Worked variants of a minibinder against a MerR family regulator

The target is a MerR family transcriptional regulator from Bacteroidota, possibly a single domain of it. Proteins of this family typically bind DNA as dimers. Every structure and binding effect described here is plausible but computed, and none has been measured.

Target sequence: MALEKTDDELKRYYSIGEVAERFGIKTSVIRFWEGEFDFLKPHKNAKGDRRFTKANLEQLALIHHLVKERGFTLEGARREISNSKQELKEKVELLDRLRRIRKTLSEL

Starting binder sequence: HVSEEEFKKIKKELLDVFKEILRLPANSPGYPNGNLSELDRKIIFFVNRFISVLEGSDGENLEEVLKIYEEKLDKIIELMEESVEEEEELLESQ

The two are predicted to dock like this:
Amino acid sequence: MALEKTDDELKRYYSIGEVAERFGIKTSVIRFWEGEFDFLKPHKNAKGDRRFTKANLEQLALIHHLVKERGFTLEGARREISNSKQELKEKVELLDRLRRIRKTLSEL
Amino acid sequence: HVSEEEFKKIKKELLDVFKEILRLPANSPGYPNGNLSELDRKIIFFVNRFISVLEGSDGENLEEVLKIYEEKLDKIIELMEESVEEEEELLESQ
Repeated sequence: MALEKTDDELKRYYSIGEVAERFGIKTSVIRFWEGEFDFLKPHKNAKGDRRFTKANLEQLALIHHLVKERGFTLEGARREISNSKQELKEKVELLDRLRRIRKTLSEL
Repeated sequence: HVSEEEFKKIKKELLDVFKEILRLPANSPGYPNGNLSELDRKIIFFVNRFISVLEGSDGENLEEVLKIYEEKLDKIIELMEESVEEEEELLESQ
């Protein structure tokens, strides 16, 4: 049904082997993470082969960062991802409060 | 010409904000396992030191004490700004 290719992303999906090579991990780890993180849902073709989009790669990069670089457990990583937007919002609000106090101090 | 009431108010406001900041790292997944980022560890360290300064401050030389507050607060603000930027970048791209 596509009259033309409107999104280069469709031409740039990756196999599970390509993803494994990119992150330096085994394909079994990727399949395991797929089961452990509900938001990570790569499409599967008619034969059942996984197709990873750029969005899936960004999700995997986040998981890889938390688990392999910062040492989170899988449960810890799920909680961190689940709370990250709210925690950032709270951190920004606290930073704004500190800035107001700093301005008050400078006016004394 | 800083009044004692103005000083107490600023001190209370700082302590209230610092208390909330310390709760943020404690709510992080994996906190007991040492999963805090280096920036978060620095923020906790400097906030705790500043709390000690706030609790040890008496009413003599209020202008000198407030200059110390400004210097220490600038450091915490700098660290908080870096932490926010790092997290925004992580959530938006990779």

The starting design is a 94-residue minibinder with three helices. In the model, its first and third helices lie along the target's helical stretch from Ile81 to Ser106. Helix 1 places Ile10, Leu14, Val17, Phe18, Ile21 and Leu24 against target residues such as Leu94, Leu98, Ile101 and Leu105. Helix 3 adds Leu73, Ile77, Met80 and Val84, along with acidic residues that pair with the target's Arg99, Arg102 and Lys91. Near its end, Leu90 and Leu91 meet the target's Leu62, Ser84, Lys85 and Leu88. Helix 2 touches the target through Asn35 and Asp40. This design is the first template. Each variant is compared with the current template and replaces it only if predicted to bind better.

1. Pro32 lies in the loop between helices 1 and 2. What does the substitution Pro32 to Gly do?
Result: it is predicted to be tolerated, with affinity about the same, and the template stands. Pro32 has no steady target contact, and Gly32 comes only lightly near the target's Phe72, Thr73, Gly76 and Arg79. The likely reason is that a side chain making no steady contact leaves little to lose.

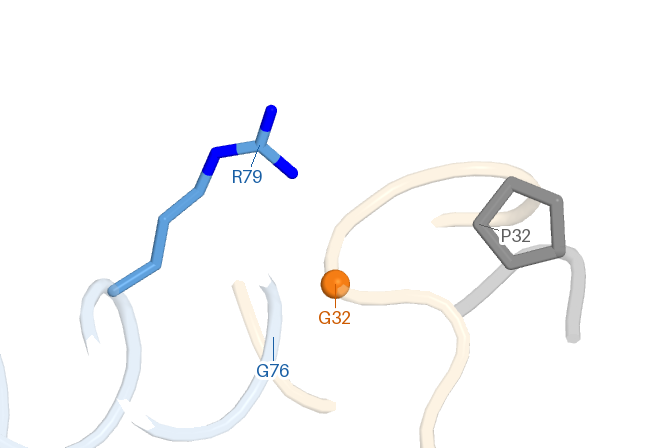
Close-up of Pro32 to Gly, with the old side chain gray, the new one orange and the target's Gly76 and Arg79 blue; the old binder is laid onto the new pose. In every panel, a dashed line is a polar contact in that particular model; the description keeps to bonds found in a majority of the models.

2. What if the same loop carries two substitutions, Pro29 to His and Pro32 to Gly?
Result: the pair is predicted to be harmless, and the template is kept. Pro29 rests on the target's Gly76 and Arg79, whereas His29 holds no steady contact, and neither does Gly32. Presumably the contact lost at position 29 contributes little.

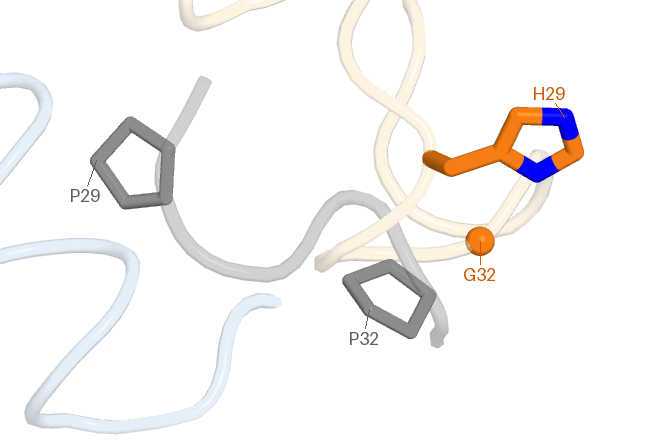
Close-up of Pro29 to His with Pro32 to Gly, the old binder laid onto the new pose; no target residue is close enough to be drawn.

3. Asp74 sits on helix 3. How does the longer acid fare in Asp74 to Glu?
Result: predicted affinity is unchanged, so the template stays as it is. Asp74 forms a salt bridge with the target's Arg102, and Glu74 keeps it. Elsewhere, the binder's Glu70 loses its own salt bridge with Arg102, and Asn35 loses a backbone hydrogen bond to Arg70. The preserved negative charge probably explains why the exchange is accepted.

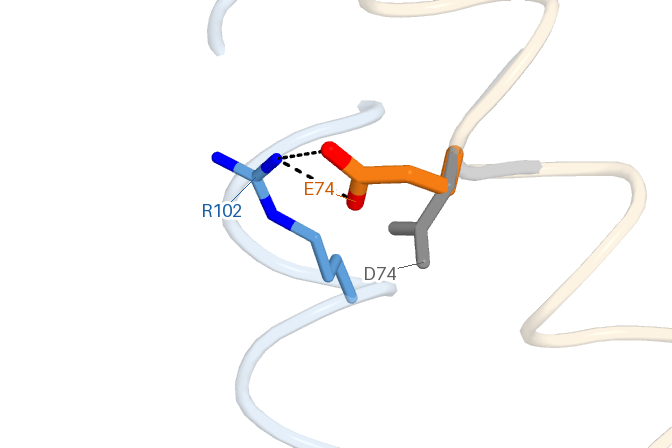
Close-up of Asp74 to Glu beside the target's Arg102, the old binder laid onto the new pose.

4. Asp40 is on helix 2. What follows from Asp40 to Tyr?
Result: it is predicted to strengthen binding, and Tyr40 is carried forward in a new template. The contacts do not explain the gain. Asp40 makes a salt bridge with the target's Lys91, while Tyr40 has no steady target contact. Asn35 also lets go of Arg70 and Phe72. Small gains appear elsewhere: the binder's Pro25 meets the target's Glu87, Pro32 meets His65, and the binder's Glu87 meets Leu88.

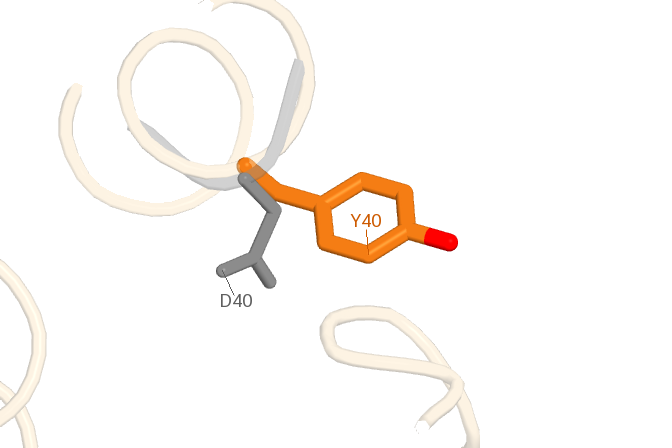
Close-up of Asp40 to Tyr, the old binder laid onto the new pose; no target residue is close enough to be drawn.

5. Consider one loop substitution near each end of the interface's lower edge: Tyr31 to Leu, before helix 2, and Ser93 to Gly, after helix 3. What is their joint effect?
Result: the calculation sees no real difference, and the template is retained. Tyr31 lightly touches the target's Leu62 and His65, and Leu31 settles on Leu62. Ser93 brushes Phe39, and Gly93 brushes Gln59. A nonpolar leucine plausibly suits Leu62 well enough to replace the tyrosine.

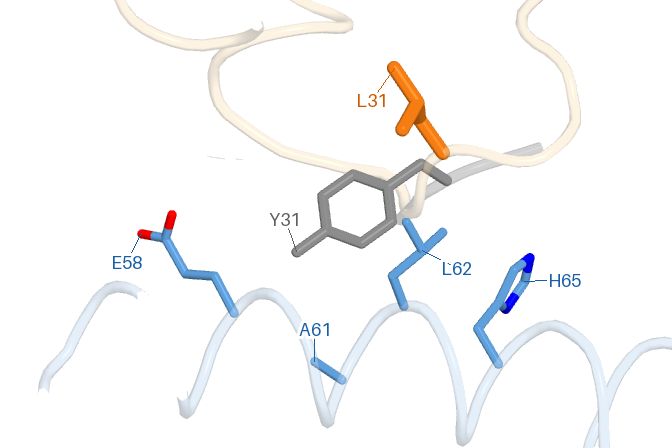
Close-up of Tyr31 to Leu near the target's Glu58, Ala61, Leu62 and His65.

6. Two helix 3 positions change together, Ile77 to Val and Leu91 to Trp. How does this variant compare?
Result: it is predicted to weaken binding, and the template is unchanged. Val77 keeps the target's Arg102 but loses Leu98. Trp91 leaves Ser84, keeps Lys85 and reaches Phe39, Leu62 and Ile81. Glu70 and Asp74 also lose contacts with Arg102. Tryptophan's bulk may be hard to fit here, but the pair does not show which substitution costs more.

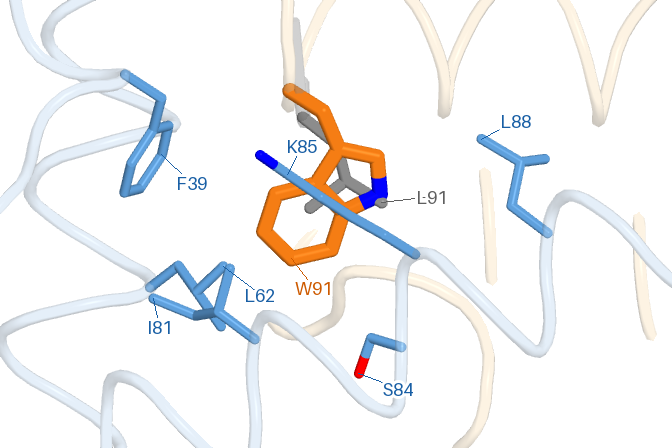
Close-up of Leu91 to Trp near the target's Phe39, Leu62, Ile81, Ser84, Lys85 and Leu88.

7. Can the loop residue before helix 2 carry a charge, as in Pro29 to Glu?
Result: it is predicted to be tolerated, and the template stands. Pro29 lies lightly against the target's His65, Leu66, Arg70, Glu80 and Ser84, and Glu29 has no steady contact. Nearby, Pro32 now meets Leu62, and Asn33 hydrogen-bonds to Glu58. Without a steady partner, the new charge probably has little effect.

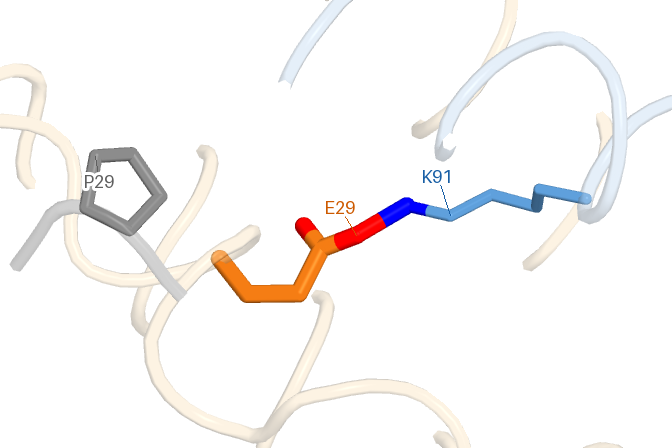
Close-up of Pro29 to Glu with the target's Lys91 drawn, the old binder laid onto the new pose.

8. What happens when Glu20 to Gln, on helix 1, is combined with Ile77 to Gln, on helix 3?
Result: predicted affinity is lower, so the template does not change. Gln20 stays on the target's Leu94 but gives up the salt bridge with Arg97, which the binder's Glu13 and Asp16 take over. Gln77 trades Leu98 and Arg102 for Arg99. A polar side chain probably suits the neighborhood of Leu98 less well than isoleucine, though the two effects are not separated.

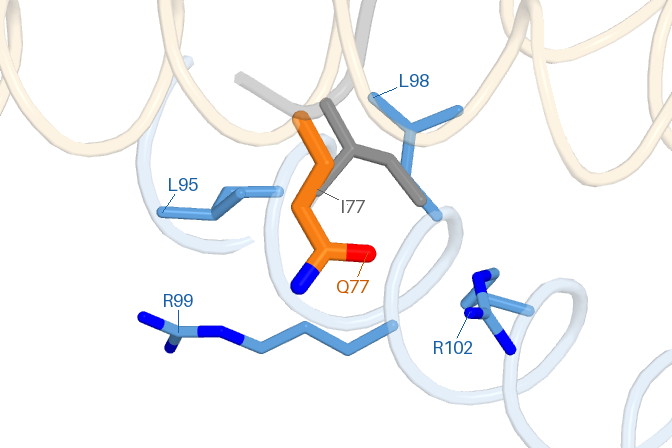
Close-up of Ile77 to Gln near the target's Leu95, Leu98, Arg99 and Arg102.

9. Tyr69 is on helix 3. Does its hydroxyl group matter in Tyr69 to Phe?
Result: the substitution is neutral by the calculation, and the template remains. Both side chains only graze the target's Leu105. The hydroxyl has no recorded partner on the target, so removing it probably costs little.

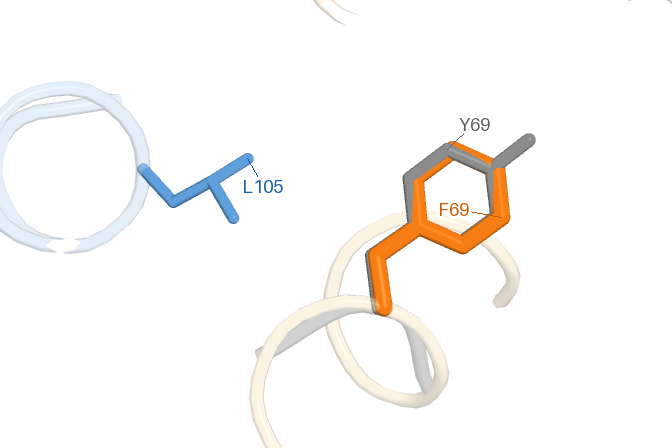
Close-up of Tyr69 to Phe beside the target's Leu105.

10. Glu81, also on helix 3, can lose its charge while keeping nearly the same size. What does Glu81 to Gln do?
Result: it is predicted to be harmless, leaving the template in place. Glu81 rests on the target's Leu95 and makes a salt bridge with Arg99. Gln81 keeps Leu95 and makes a hydrogen bond to Arg99 instead. That polar link may compensate for the lost charge.

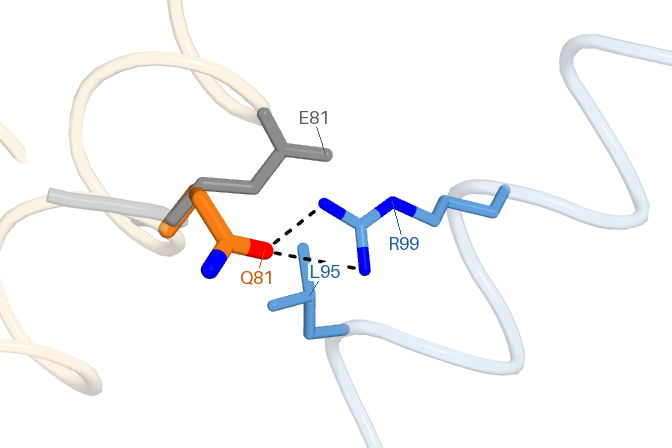
Close-up of Glu81 to Gln near the target's Leu95 and Arg99.

11. Leu90 is near the end of helix 3. What is the effect of Leu90 to Tyr?
Result: it is disfavored by the calculation, and the template is kept. Leu90 touches the target's Glu58, Gln59 and Leu62, and its backbone hydrogen-bonds to Gln59. Tyr90 holds none of these steadily, and the neighboring Leu91 loses Lys85. The larger, more polar ring probably does not fit where leucine does.

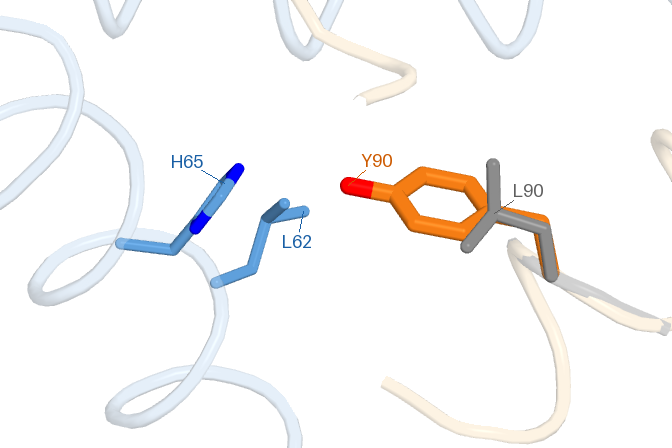
Close-up of Leu90 to Tyr near the target's Leu62 and His65, the old binder laid onto the new pose.

12. Glu20 to Asn, on helix 1, is now paired with Pro32 to Trp, in the loop. Where does this leave the design?
Result: predicted affinity is about level, and the template stands. Asn20 keeps the target's Leu94 but not the salt bridge with Arg97, which Asp16 again picks up. Trp32 moves from His65 to Ala61 and Leu62. The replacement charge from Asp16 may soften the loss at position 20.

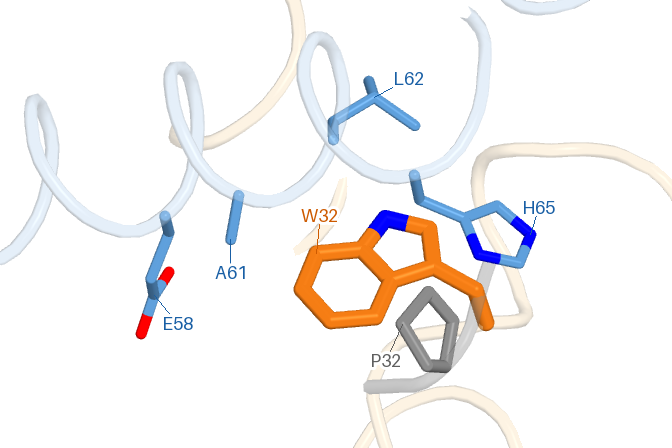
Close-up of Pro32 to Trp near the target's Glu58, Ala61, Leu62 and His65.

13. Helix 3 next takes two larger nonpolar side chains, through Glu70 to Met and Ile76 to Phe. Do they help or hurt?
Result: neither, on balance, and the template is retained. Met70 gives up a salt bridge with the target's Arg102 but still touches Arg102 and Leu105, and adds Ser106. Phe76 gains Leu98, while the binder's Phe18 loses it and Leu24 loses Leu94. New nonpolar contact may offset the lost charge pairing, though opposing effects could also be hidden in the pair.

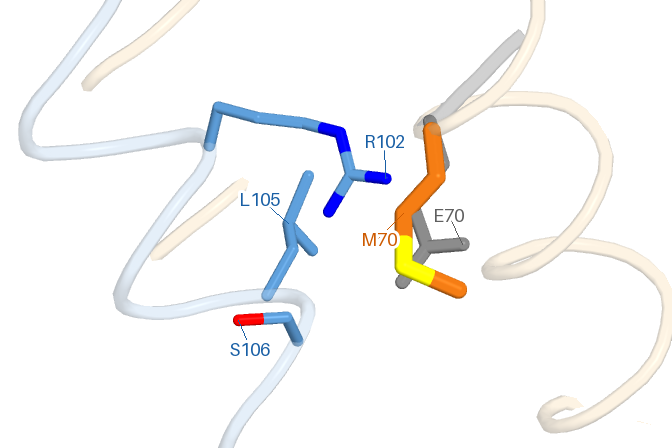
Close-up of Glu70 to Met near the target's Arg102, Leu105 and Ser106.

14. Pro32 to Gly returns, now joined by Glu92 to Tyr in the loop after helix 3. How does the pair perform?
Result: it is predicted to be advantageous, so Gly32 and Tyr92 join Tyr40 in a new template. Pro32 touches the target's His65, and Gly32 has no steady contact. Glu92 has none either, but Tyr92 lies on Lys85 and its backbone hydrogen-bonds to Gln59. An aromatic ring can sit well against a lysine, which may contribute. Gly32 alone is neutral on the starting template, which points toward Tyr92 without proving it.

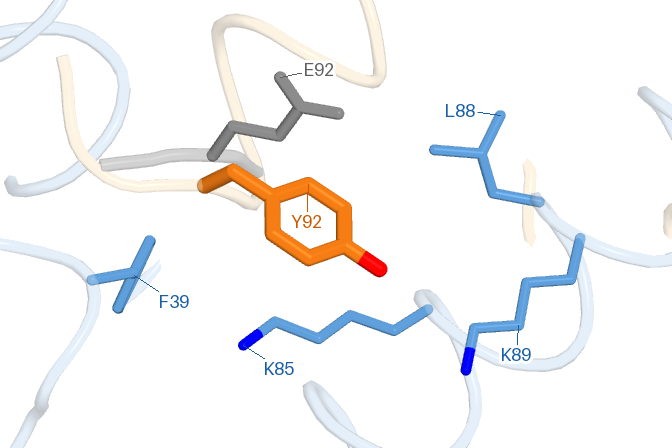
Close-up of Glu92 to Tyr near the target's Phe39, Lys85, Leu88 and Lys89.

15. What if the binder's Glu87, on helix 3, loses its charge in Glu87 to Met?
Result: predicted affinity holds steady, and the template is unchanged. Glu87 touches the target's Leu88 and makes a salt bridge with Lys91. Met87 touches both residues without the charge pairing. Some hydrogen bonds also shift, with Ser93's backbone replacing Glu89's at the target's Gln59. Methionine's nonpolar contact with Leu88 may make up for the lost charge.

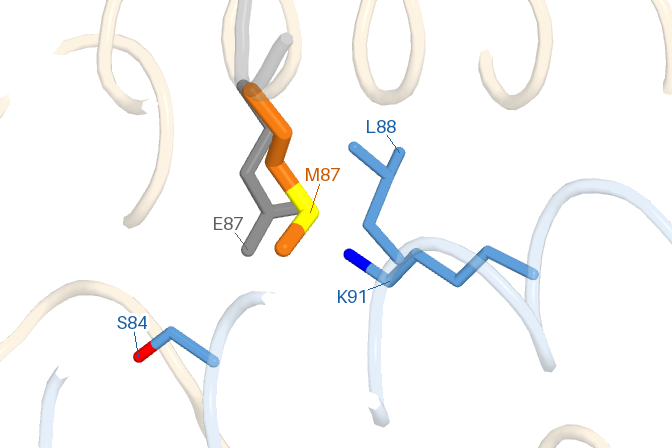
Close-up of Glu87 to Met near the target's Ser84, Leu88 and Lys91.

16. Leucine and isoleucine have the same atoms in a different arrangement. Does that matter in Leu91 to Ile, near the end of helix 3?
Result: it is predicted to be strongly damaging, and the template stays. Ile91 still touches the same target residues, Ser84, Lys85 and Leu88. However, the backbones of Glu89 and Tyr92 both lose hydrogen bonds to Gln59, and Val17 loses Leu94. The changed side-chain shape may disturb this end of the binder, but the contacts only partly explain so large a drop.

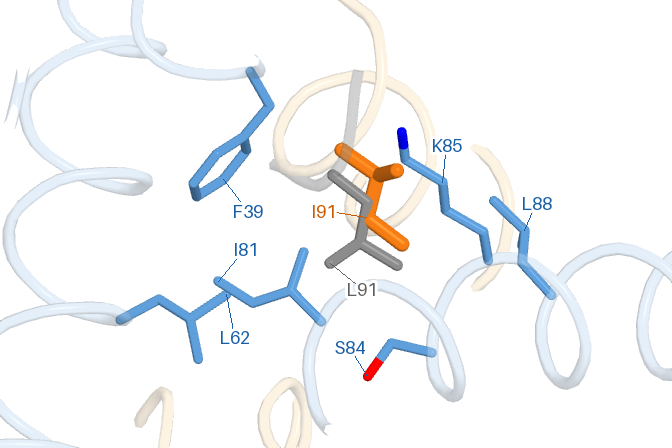
Close-up of Leu91 to Ile near the target's Phe39, Leu62, Ile81, Ser84, Lys85 and Leu88.

17. The same exchange can be tried higher on helix 3. What does Leu73 to Ile do?
Result: it is predicted to be tolerated, with the template kept. Leu73 meets the target's Leu98, Ile101 and Arg102, and Ile73 loses only Ile101. Meanwhile Ile10 gains Leu108, and Ile76 gains Leu98. Both side chains are nonpolar and equal in size, which probably makes the swap easy here.

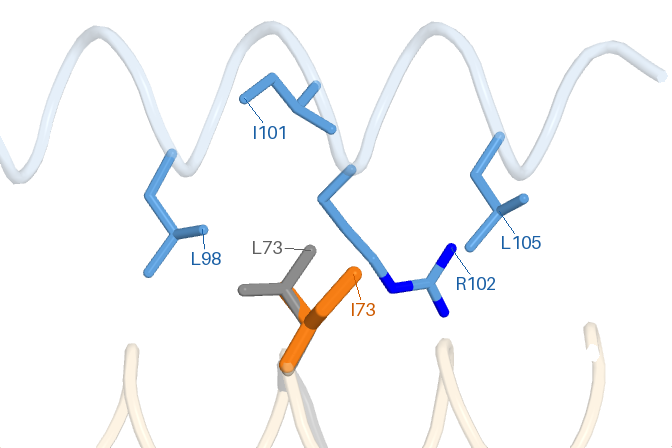
Close-up of Leu73 to Ile near the target's Leu98, Ile101, Arg102 and Leu105.

18. Two side chains shrink together: Glu13 to Ser on helix 1 and Ile76 to Ala on helix 3. What is the consequence?
Result: the variant is predicted to be much weaker, and the template remains. Ser13 loses the target's Ile101, and Ala76 loses a light touch on Leu98. On helix 1, Val17 loses Leu94, Phe18 loses Leu98 and Leu24 loses Lys91. The smaller side chains probably cover the target less well, but the share owed to each is unknown.

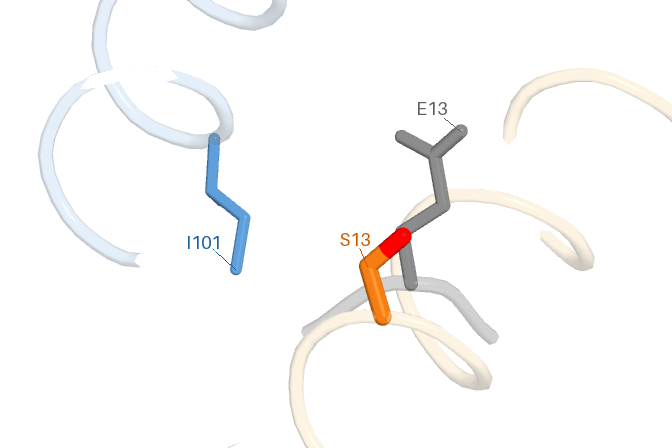
Close-up of Glu13 to Ser beside the target's Ile101, the old binder laid onto the new pose.

19. What do Asn33 to Arg, in the loop before helix 2, and Glu89 to Leu, near the end of helix 3, do together?
Result: predicted affinity is lower, and neither substitution is adopted. Asn33 only grazes the target's Glu58, and Arg33 has no steady contact. The backbone hydrogen bond from position 89 to Gln59 survives. The binder's Ser28 loses its hydrogen bond to the target's Glu87, but these modest changes do not clearly explain the result or separate the two substitutions.

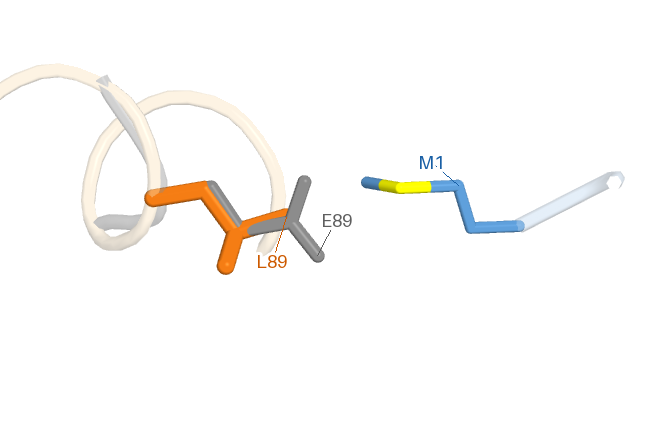
Close-up of Glu89 to Leu with the target's Met1 drawn.

The best design overall is therefore the template from variant 14, which differs from the start by Gly32, Tyr40 and Tyr92. Its predicted binding is far stronger than that of the starting design.

Final binder sequence: HVSEEEFKKIKKELLDVFKEILRLPANSPGYGNGNLSELYRKIIFFVNRFISVLEGSDGENLEEVLKIYEEKLDKIIELMEESVEEEEELLYSQ

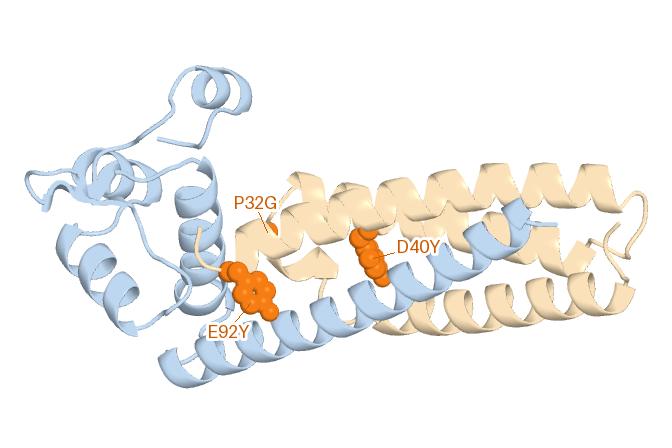
The whole final complex, with the target pale blue, the binder pale orange and the side chains that differ from the start shown as orange spheres.

What this target wants from a binder

The modelled interface rests on nonpolar side chains from helices 1 and 3, set against the target's Leu94, Leu98, Ile101 and Leu105. The predictions favor leucine at positions 90 and 91. Tyrosine at 90 is worse, isoleucine at 91 is much worse, and tryptophan at 91 appears in a weaker pair. Position 73 accepts leucine or isoleucine. Isoleucine looks like the safer choice at 77, since valine and glutamine there both occur in weaker pairs, though their partners may share the blame.

Acidic side chains suit the target's Arg97, Arg99, Arg102 and Lys91, yet no single charge tested looks indispensable. Position 74 accepts aspartate or glutamate, 81 accepts glutamine, and 87 accepts methionine. Methionine at 70 and asparagine at 20 are each tolerated alongside a second change.

Tyrosine is favored at 40, for reasons the contacts do not show, and at 92 together with Gly32. The loop positions 29 and 32 are permissive, as is 69 for phenylalanine. The predictions advise against reshaping Leu91, placing tyrosine at 90, shrinking 13 and 76 together, or combining Arg33 with Leu89.